Biochemist: A tyrosine on a helix of this GCN5 family acetyltransferase from Gammaproteobacteria lies amid the site our 64-residue minibinder covers.

The target is: MIRKYSEKDIESVLHVWLKTSIKAHNFIPPEFWESELESMRNIYIPASELFVYEQDSNVVGFYALKDNELAAIFLLPECQGHGVGKQLLSHAKEQREELRLTVYKENRASYDFYLSQGFKVINEEVGQKTGHLQYVMISGS

The starting binder is: EEELERELEYFLGSGMRPDSFEGEKLVNKIVAMYKAKPPKSKKVRGLYPRLQEYIKKNAKRFPQ

The predicted pose of the binder on its target:
Amino acid sequence: MIRKYSEKDIESVLHVWLKTSIKAHNFIPPEFWESELESMRNIYIPASELFVYEQDSNVVGFYALKDNELAAIFLLPECQGHGVGKQLLSHAKEQREELRLTVYKENRASYDFYLSQGFKVINEEVGQKTGHLQYVMISGS
Amino acid sequence: EEELERELEYFLGSGMRPDSFEGEKLVNKIVAMYKAKPPKSKKVRGLYPRLQEYIKKNAKRFPQ
């Protein structure tokens, strides 16, 4: 079930974020994601509004919002394919009139997912820290 | 404690973005120093909430 993040969830959220980021981005060295772990803890998670998906008392997914920007849907690979990603995204859409996100072009699975959910590409940018191309997408709401 | 105060004042006065490569390193250094030896000085303890507020206002992008 989806609920608001609390500080007790920090280690679970970091685990989900790291595992999913590495898995989804085989074109980026895992050392990059590992190097951002403390920044996630100290900077980005505290500055964001998070909601977690809890299953059998375990956090298995989450999303984060900063203003109207969505930091993607993070869901453990073993929990995918059961509609949890769609539930998280629908919940996020209820929080804002319009959502904006970036997704790596080479992350085909996530790109296809957002397209299927009504997002449209409005721009392209190069990831400043990674050097890889990203699409900027907005919800069609 | 003097080093922590110096780093806090430098970061807060610099205009450095907390979501830049250099900003992330400095924030993580400051947080590590704070956690390892929490300051007793009211001045330095007062600066730490200002750091947190600055980060909240200025960090815009989740790592991607």
């Amino acid at each position: 079930m989806i609920r608001k993040y609390s500080e007790k969830d920090i280690e679970s959220v970091l685990h989900v974020w790291l595992k999913t980021s590495i898995k989804a981005h085989n074109f980026i060295p895992p050392e990059f994601w590992e190097s951002e772990l403390e920044s996630m803890r100290n900077i980005y998670i505290p500055a964001s509004e998070l909601f977690v998906y809890e299953q059998d008392s375990n956090v298995v997914g989450f999303y984060a919002l900063k203003d109207n920007e969505l930091a993607a849907i993070f869901l453990l690979p073993e929990c995918q394919g059961h509609g949890v990603g769609k539930q998280l995204l629908s919940h996020a859409k209820e929080q804002r009139e319009e959502l904006r996100l970036t997704v790596y072009k080479e992350n085909r699975a996530s790109y296809d997912f957002y397209l299927s959910q009504g997002f449209k590409v409005i721009n392209e940018e190069v990831g400043q820290k990674t050097g890889h191309l990203q699409y900027v997408m907005i919800s069609g709401s | 404690e003097e080093e922590l105060e110096r780093e806090l004042e430098y970061f807060l006065g610099s205009g450095m973005r907390p979501d830049s490569f250099e900003g992330e390193k400095l924030v993580n250094k400051i947080v590590a120093m704070y956690k390892a030896k929490p300051p007793k000085s009211k001045k330095v303890r007062g600066l730490y909430p200002r750091l947190q507020e600055y980060i909240k206002k200025n960090a815009k992008r989740f790592p991607q």

How do they meet?

Structural biologist: That is target Tyr44, touched by binder Asp19, Glu24, Phe62 and Pro63. Every structure and effect on binding I describe is computed, not measured. Each round mutates the parent, the best binder so far.

Biochemist: What does Pro18Trp/Lys56Val/Phe62Val do?

Structural biologist: Pro18 grazes target Ile43 and Tyr44, Lys56's backbone hydrogen-bonds to target Lys66, and Phe62, in the tail, rests against target Met40, Tyr44, Ala64, Ala71 and Phe74. The modelled interaction gets much weaker, with no reliable pose. Valine may underfill that hydrophobic pocket, but no mutation is isolated.

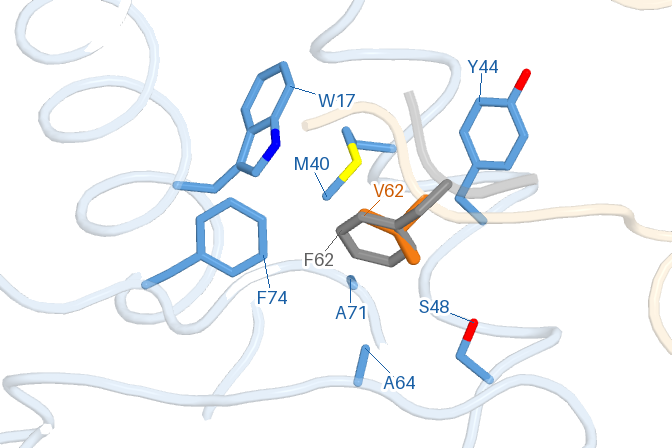
Phe62Val near target Met40, Tyr44 and Phe74, with the old side chain gray, the new orange and target residues blue. Only one of the repeated predictions is pictured each time, with dashes for its possible hydrogen bonds; some don't hold up in repeat predictions, and the text doesn't count them.

Biochemist: And Asp19Glu/Lys35Gln/Ala59Asp?

Structural biologist: Loop residue Asp19 contacts target Tyr44 and, through its backbone, Lys129. Lys35 brushes target Arg41 and Asn42; Ala59 skims target Ile43, Tyr44 and Lys66. The modelled interaction weakens sharply, and placement becomes uncertain. Charge beside hydrophobic residues may contribute.

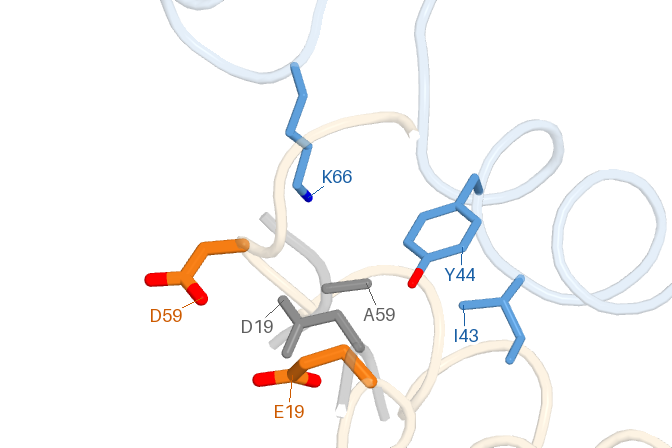
Ala59Asp and Asp19Glu with target Ile43, Tyr44 and Lys66.

Biochemist: What about Asn28Lys?

Structural biologist: Asn28, on helix 2, touches target Glu38 and hydrogen-bonds to Ser39 and Asn42. A much weaker modelled interaction follows, without a dependable pose. Lysine probably cannot reproduce the short amide's bonding geometry.

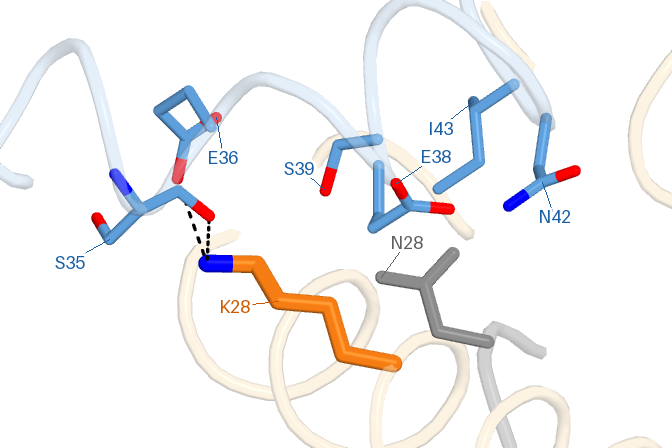
Asn28Lys beside target Glu38, Ser39 and Asn42.

Biochemist: Val31Thr/Met33Ile/Gln64Asn?

Structural biologist: Val31 touches target Asn42, Met33 has no stable contact, and terminal Gln64's backbone hydrogen-bonds to target Tyr104. The modelled interaction gets weaker. Thr31 keeps its contact, while Asn64 bonds instead to the backbones of target Ala71 and Thr102. That shift might cost something, but the effects are inseparable.

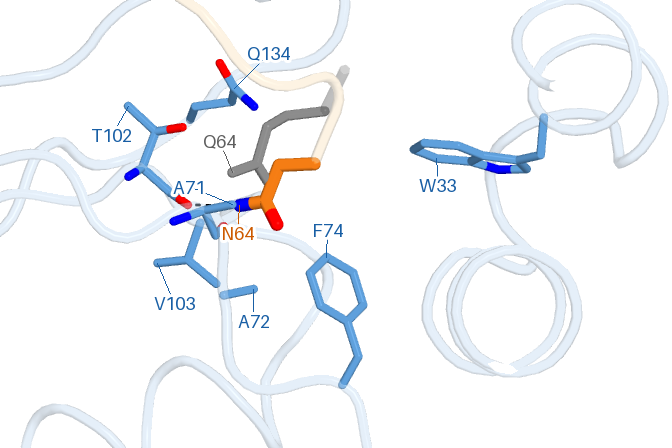
Gln64Asn near target Ala71 and Thr102.

Biochemist: How does Leu26Ile fare?

Structural biologist: Leu26, on helix 2, makes no lasting target contact. The modelled interaction is essentially unchanged. Isoleucine makes none either, which probably explains it.

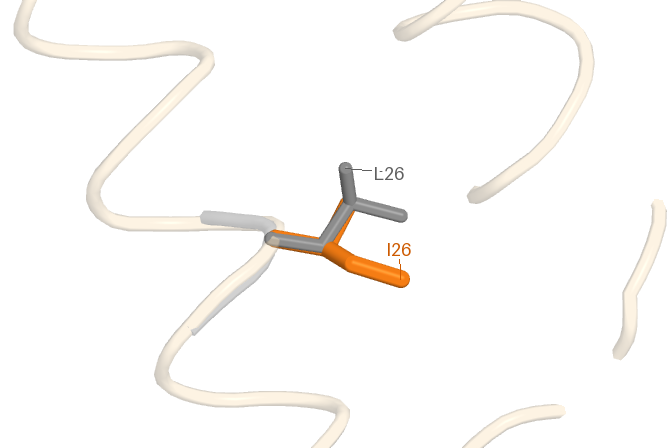
Leu26Ile, with no target residue close enough to draw.

Biochemist: And Gln64Leu?

Structural biologist: Gln64 has that backbone bond to target Tyr104. The modelled interaction holds about level. Leucine lies against target Trp17, Phe32, Trp33 and Glu36, but losses elsewhere, including Asp19's bond to target Lys129, may offset this packing.

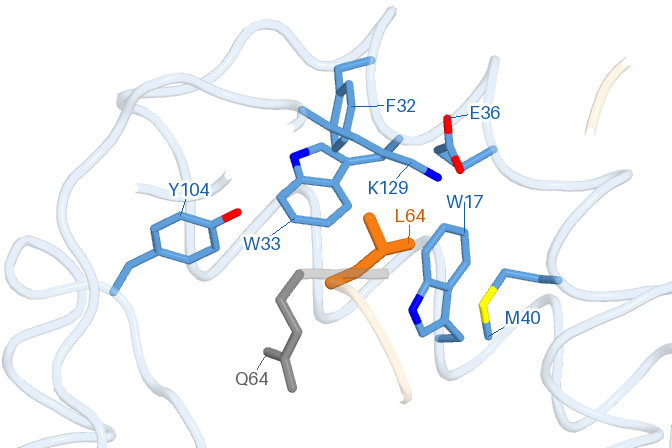
Gln64Leu among target Trp17, Phe32, Trp33 and Glu36.

Biochemist: What happens with Glu24Trp/Val31Asn/Phe62Val?

Structural biologist: Glu24, on helix 2, touches target Ser39 and Ile43, hydrogen-bonds to Tyr44 and forms a salt bridge with Lys129. Val31 meets target Asn42, and Phe62 occupies the pocket. The modelled interaction becomes far weaker, with no trustworthy pose. Losing both charge pairing and pocket filling could be responsible.

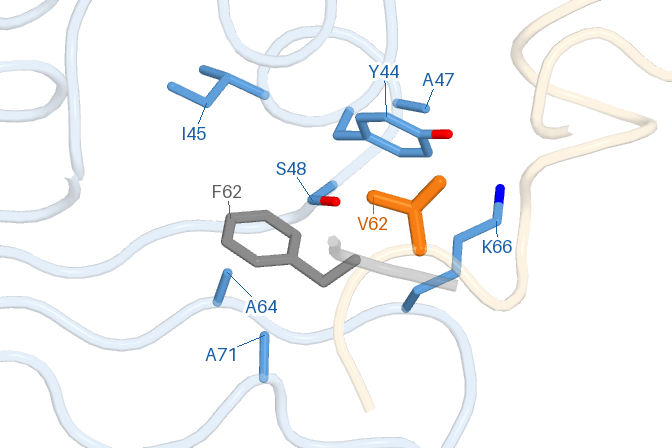
Phe62Val laid onto the parent's pose, near target Tyr44, Ala64 and Ala71.

Biochemist: Pro63Phe?

Structural biologist: Pro63, in the tail, lies against target Met40 and Tyr44. The modelled interaction hardly moves. Phenylalanine also reaches target Trp17, but Asp19's bond to target Lys129 disappears, perhaps cancelling the gain.

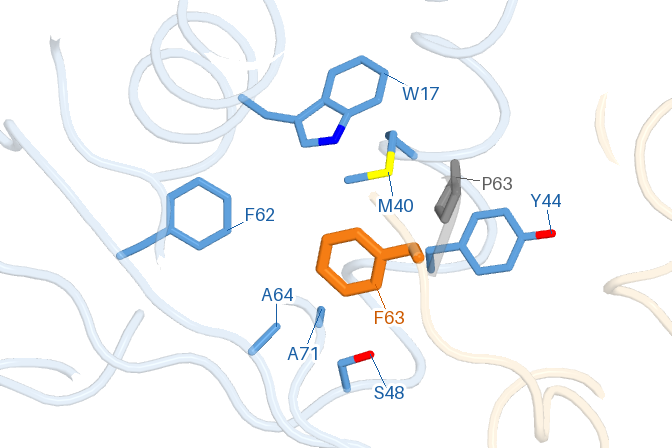
Pro63Phe with target Trp17, Met40 and Tyr44.

Biochemist: What does Asn28Thr give?

Structural biologist: Asn28 bridges target Ser39 and Asn42. The modelled interaction weakens. Threonine only grazes target Glu38 and Ser39, and seems too short for those hydrogen bonds despite being polar.

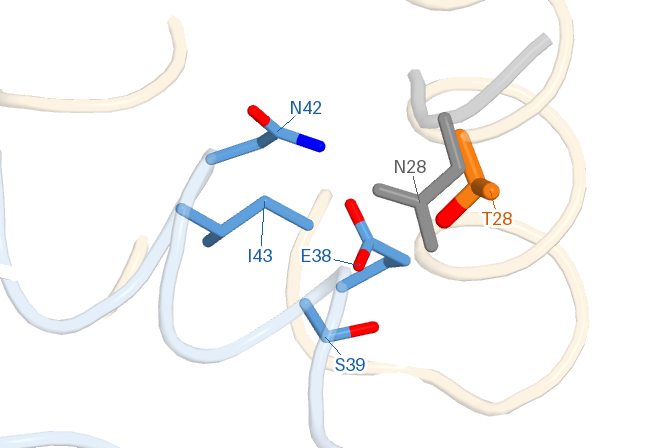
Asn28Thr beside target Glu38, Ser39 and Asn42.

Biochemist: And Asp19Phe/Asn28His/Lys56Asn?

Structural biologist: Asn28 makes those same bonds, while the backbones of Asp19 and Lys56 bond to target Lys129 and Lys66, respectively. The modelled interaction is much weaker and the pose unresolved. Replacing Asn28 is a plausible cause, given the single mutations there, though the others may contribute.

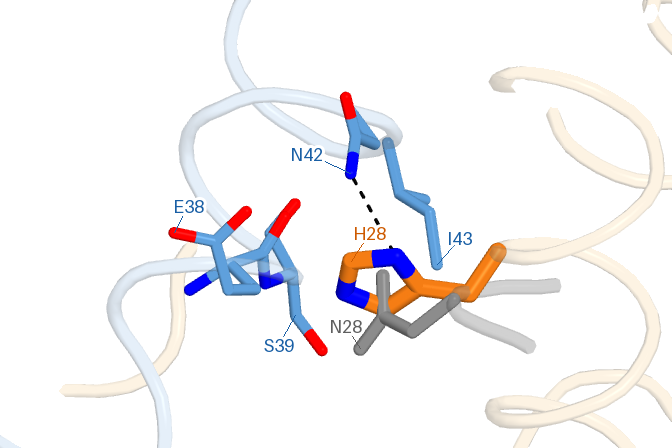
Asn28His near target Ser39 and Asn42.

Biochemist: What about Glu24Arg?

Structural biologist: Glu24 pairs with target Lys129 but also sits near the like-charged target Glu36. Reversing its charge makes the modelled interaction weaker. No convincing pose emerges, but the salt bridge and the bond to target Tyr44 probably outweigh any relief from repulsion.

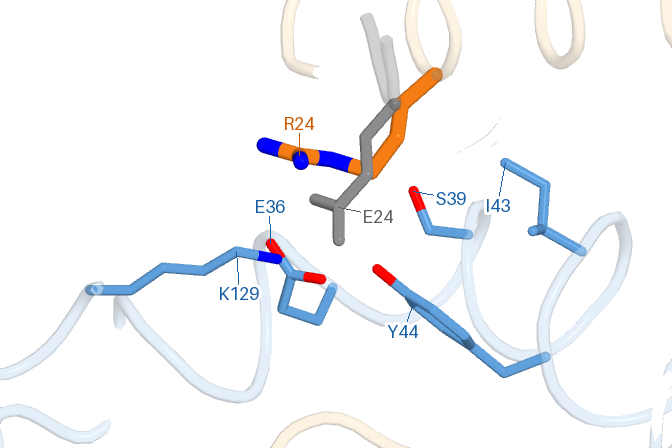
Glu24Arg with target Glu36, Tyr44 and Lys129.

Biochemist: Ala59Glu?

Structural biologist: Ala59, just past helix 3, lightly touches target Ile43, Tyr44 and Lys66. The modelled interaction weakens greatly, leaving the pose in doubt. A larger, charged group may not fit there, consistent with the round containing Ala59Asp.

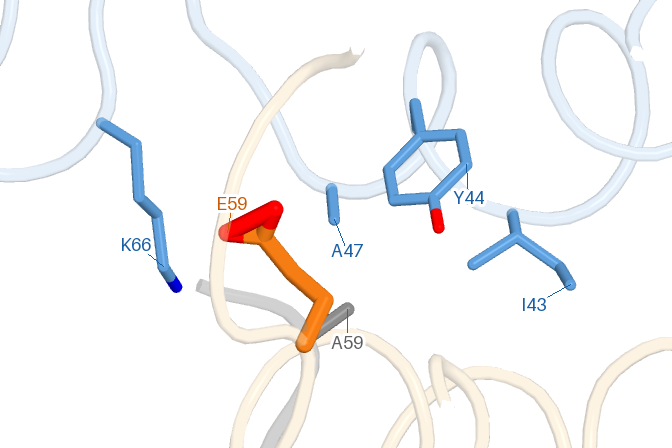
Ala59Glu beside target Ile43, Tyr44 and Lys66.

Biochemist: How does Pro49Lys fare?

Structural biologist: Pro49 sits in helix 3 without a persistent target contact. The modelled interaction gets stronger, and this becomes the parent. Lys49 makes no steady contact either, but Ala59 now settles against target Tyr44. Proline disrupts helical hydrogen bonding, so removing it may help position the tail.

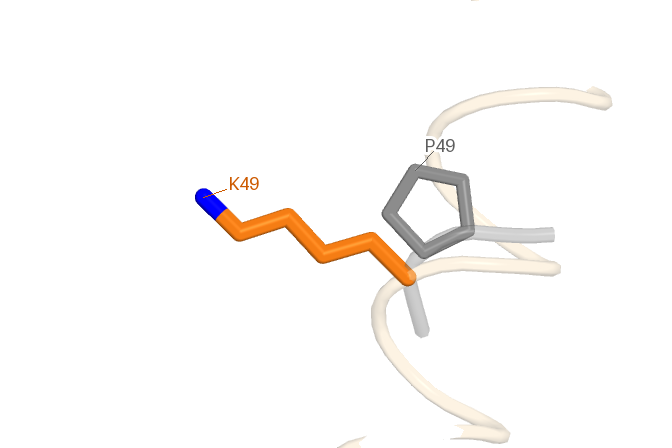
Pro49Lys, with no target residue near enough to show.

Biochemist: And Arg61Thr/Phe62Ile/Gln64Ser?

Structural biologist: In this parent, Arg61 forms a salt bridge with target Glu125, Phe62 occupies the pocket, and Gln64 bonds to target Thr102 and Tyr104. The modelled interaction gets much stronger, so all three carry forward. Thr61 meets target Glu69 and Ala71. Ile62 keeps the pocket contacts and adds target Trp17 and Leu50. Ser64 hydrogen-bonds to target Ala71's backbone and touches Phe74. Smaller side chains may seat the tail more snugly, though none earns individual credit.

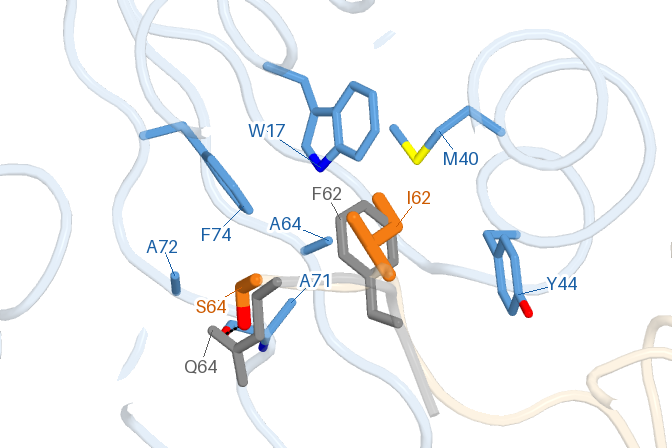
Phe62Ile and Gln64Ser among target Trp17, Tyr44, Ala71 and Phe74.

Biochemist: What does Lys35Gly do?

Structural biologist: Lys35, on helix 2, only brushes target Asn42. The modelled interaction stays about the same. Glycine makes no stable contact, and Ile62 loses its contact with target Ala71, apparently at little cost.

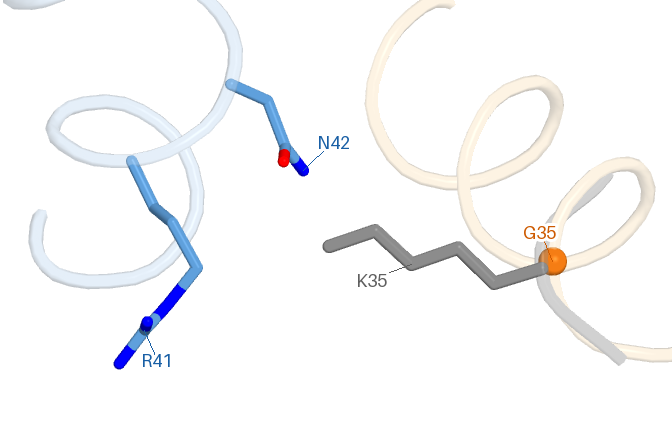
Lys35Gly near target Arg41 and Asn42.

Biochemist: And Lys35Asp?

Structural biologist: The parent still has lysine grazing target Asn42. Again the modelled interaction barely changes. Aspartate finds no steady partner despite nearby target Arg41, suggesting a peripheral position.

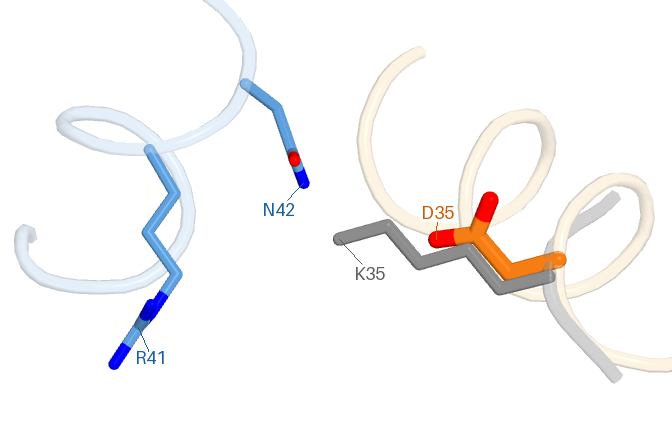
Lys35Asp near target Arg41 and Asn42.

Biochemist: Lys60Arg/Thr61Arg/Ser64Gln?

Structural biologist: Lys60 skims target Tyr44, Lys66 and Gln128; Thr61 and Ser64 both contact target Ala71. The modelled interaction turns far weaker. Arg60 remains marginal, Arg61 pairs with target Glu69, and Gln64 bonds to target Thr102 and Tyr104. However, Ile62 loses target Trp17 and Phe74, and Asp19 its bond to target Lys129. Long neighbors may gain polar bonds at the expense of Ile62's seating.

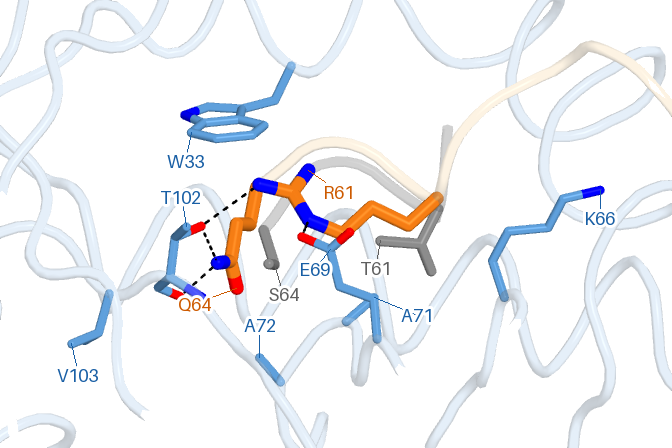
Ser64Gln and Thr61Arg with target Glu69, Ala71 and Thr102.

Biochemist: What about Glu1Asp?

Structural biologist: Glu1, at the amino terminus, has no lasting target contact. The modelled interaction strengthens, and the mutation is kept. Asp1 has none either, so the contacts do not explain this.

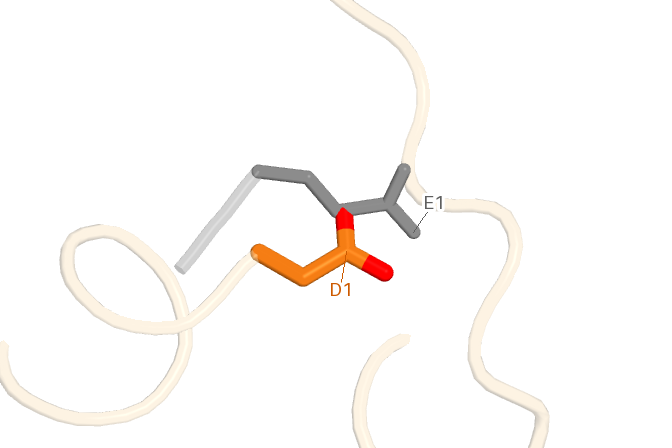
Glu1Asp, with no target residue within drawing range.

Biochemist: Which design comes out best?

Structural biologist: The one carrying Glu1Asp/Pro49Lys/Arg61Thr/Phe62Ile/Gln64Ser, with a confidently predicted interface and a much stronger modelled interaction than the start.

Its sequence is: DEELERELEYFLGSGMRPDSFEGEKLVNKIVAMYKAKPPKSKKVRGLYKRLQEYIKKNAKTIPS

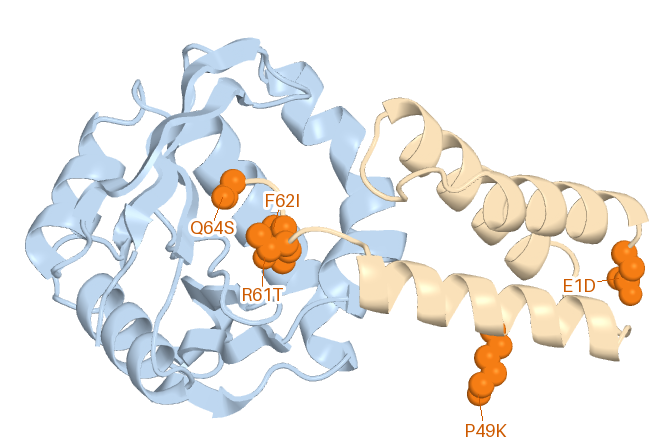
The final complex, target pale blue and binder pale orange, with side chains that differ from the start as orange spheres.

Biochemist: So what does this target want?

Structural biologist: On binder helix 2, the predictions favor Glu24's carboxylate for target Tyr44 and Lys129, and Asn28's amide for target Ser39 and Asn42. Binder Val27 and Ile55 cover target Ile43, though neither is varied, while Asp19 and Pro63 rest against target Tyr44.

In the tail, they favor a small Ala59 and hydrophobic Ile62 against target Trp17, Met40, Tyr44, Ala64 and Phe74, together with compact, polar Thr61 and Ser64. Helix 3 does better with lysine than proline at 49, and binder positions 26 and 35 tolerate the single mutations tried.

The predictions argue against replacing Asn28, reversing Glu24's charge, putting an acid at 59, or surrounding Ile62 with long polar side chains, even ones that make new hydrogen bonds.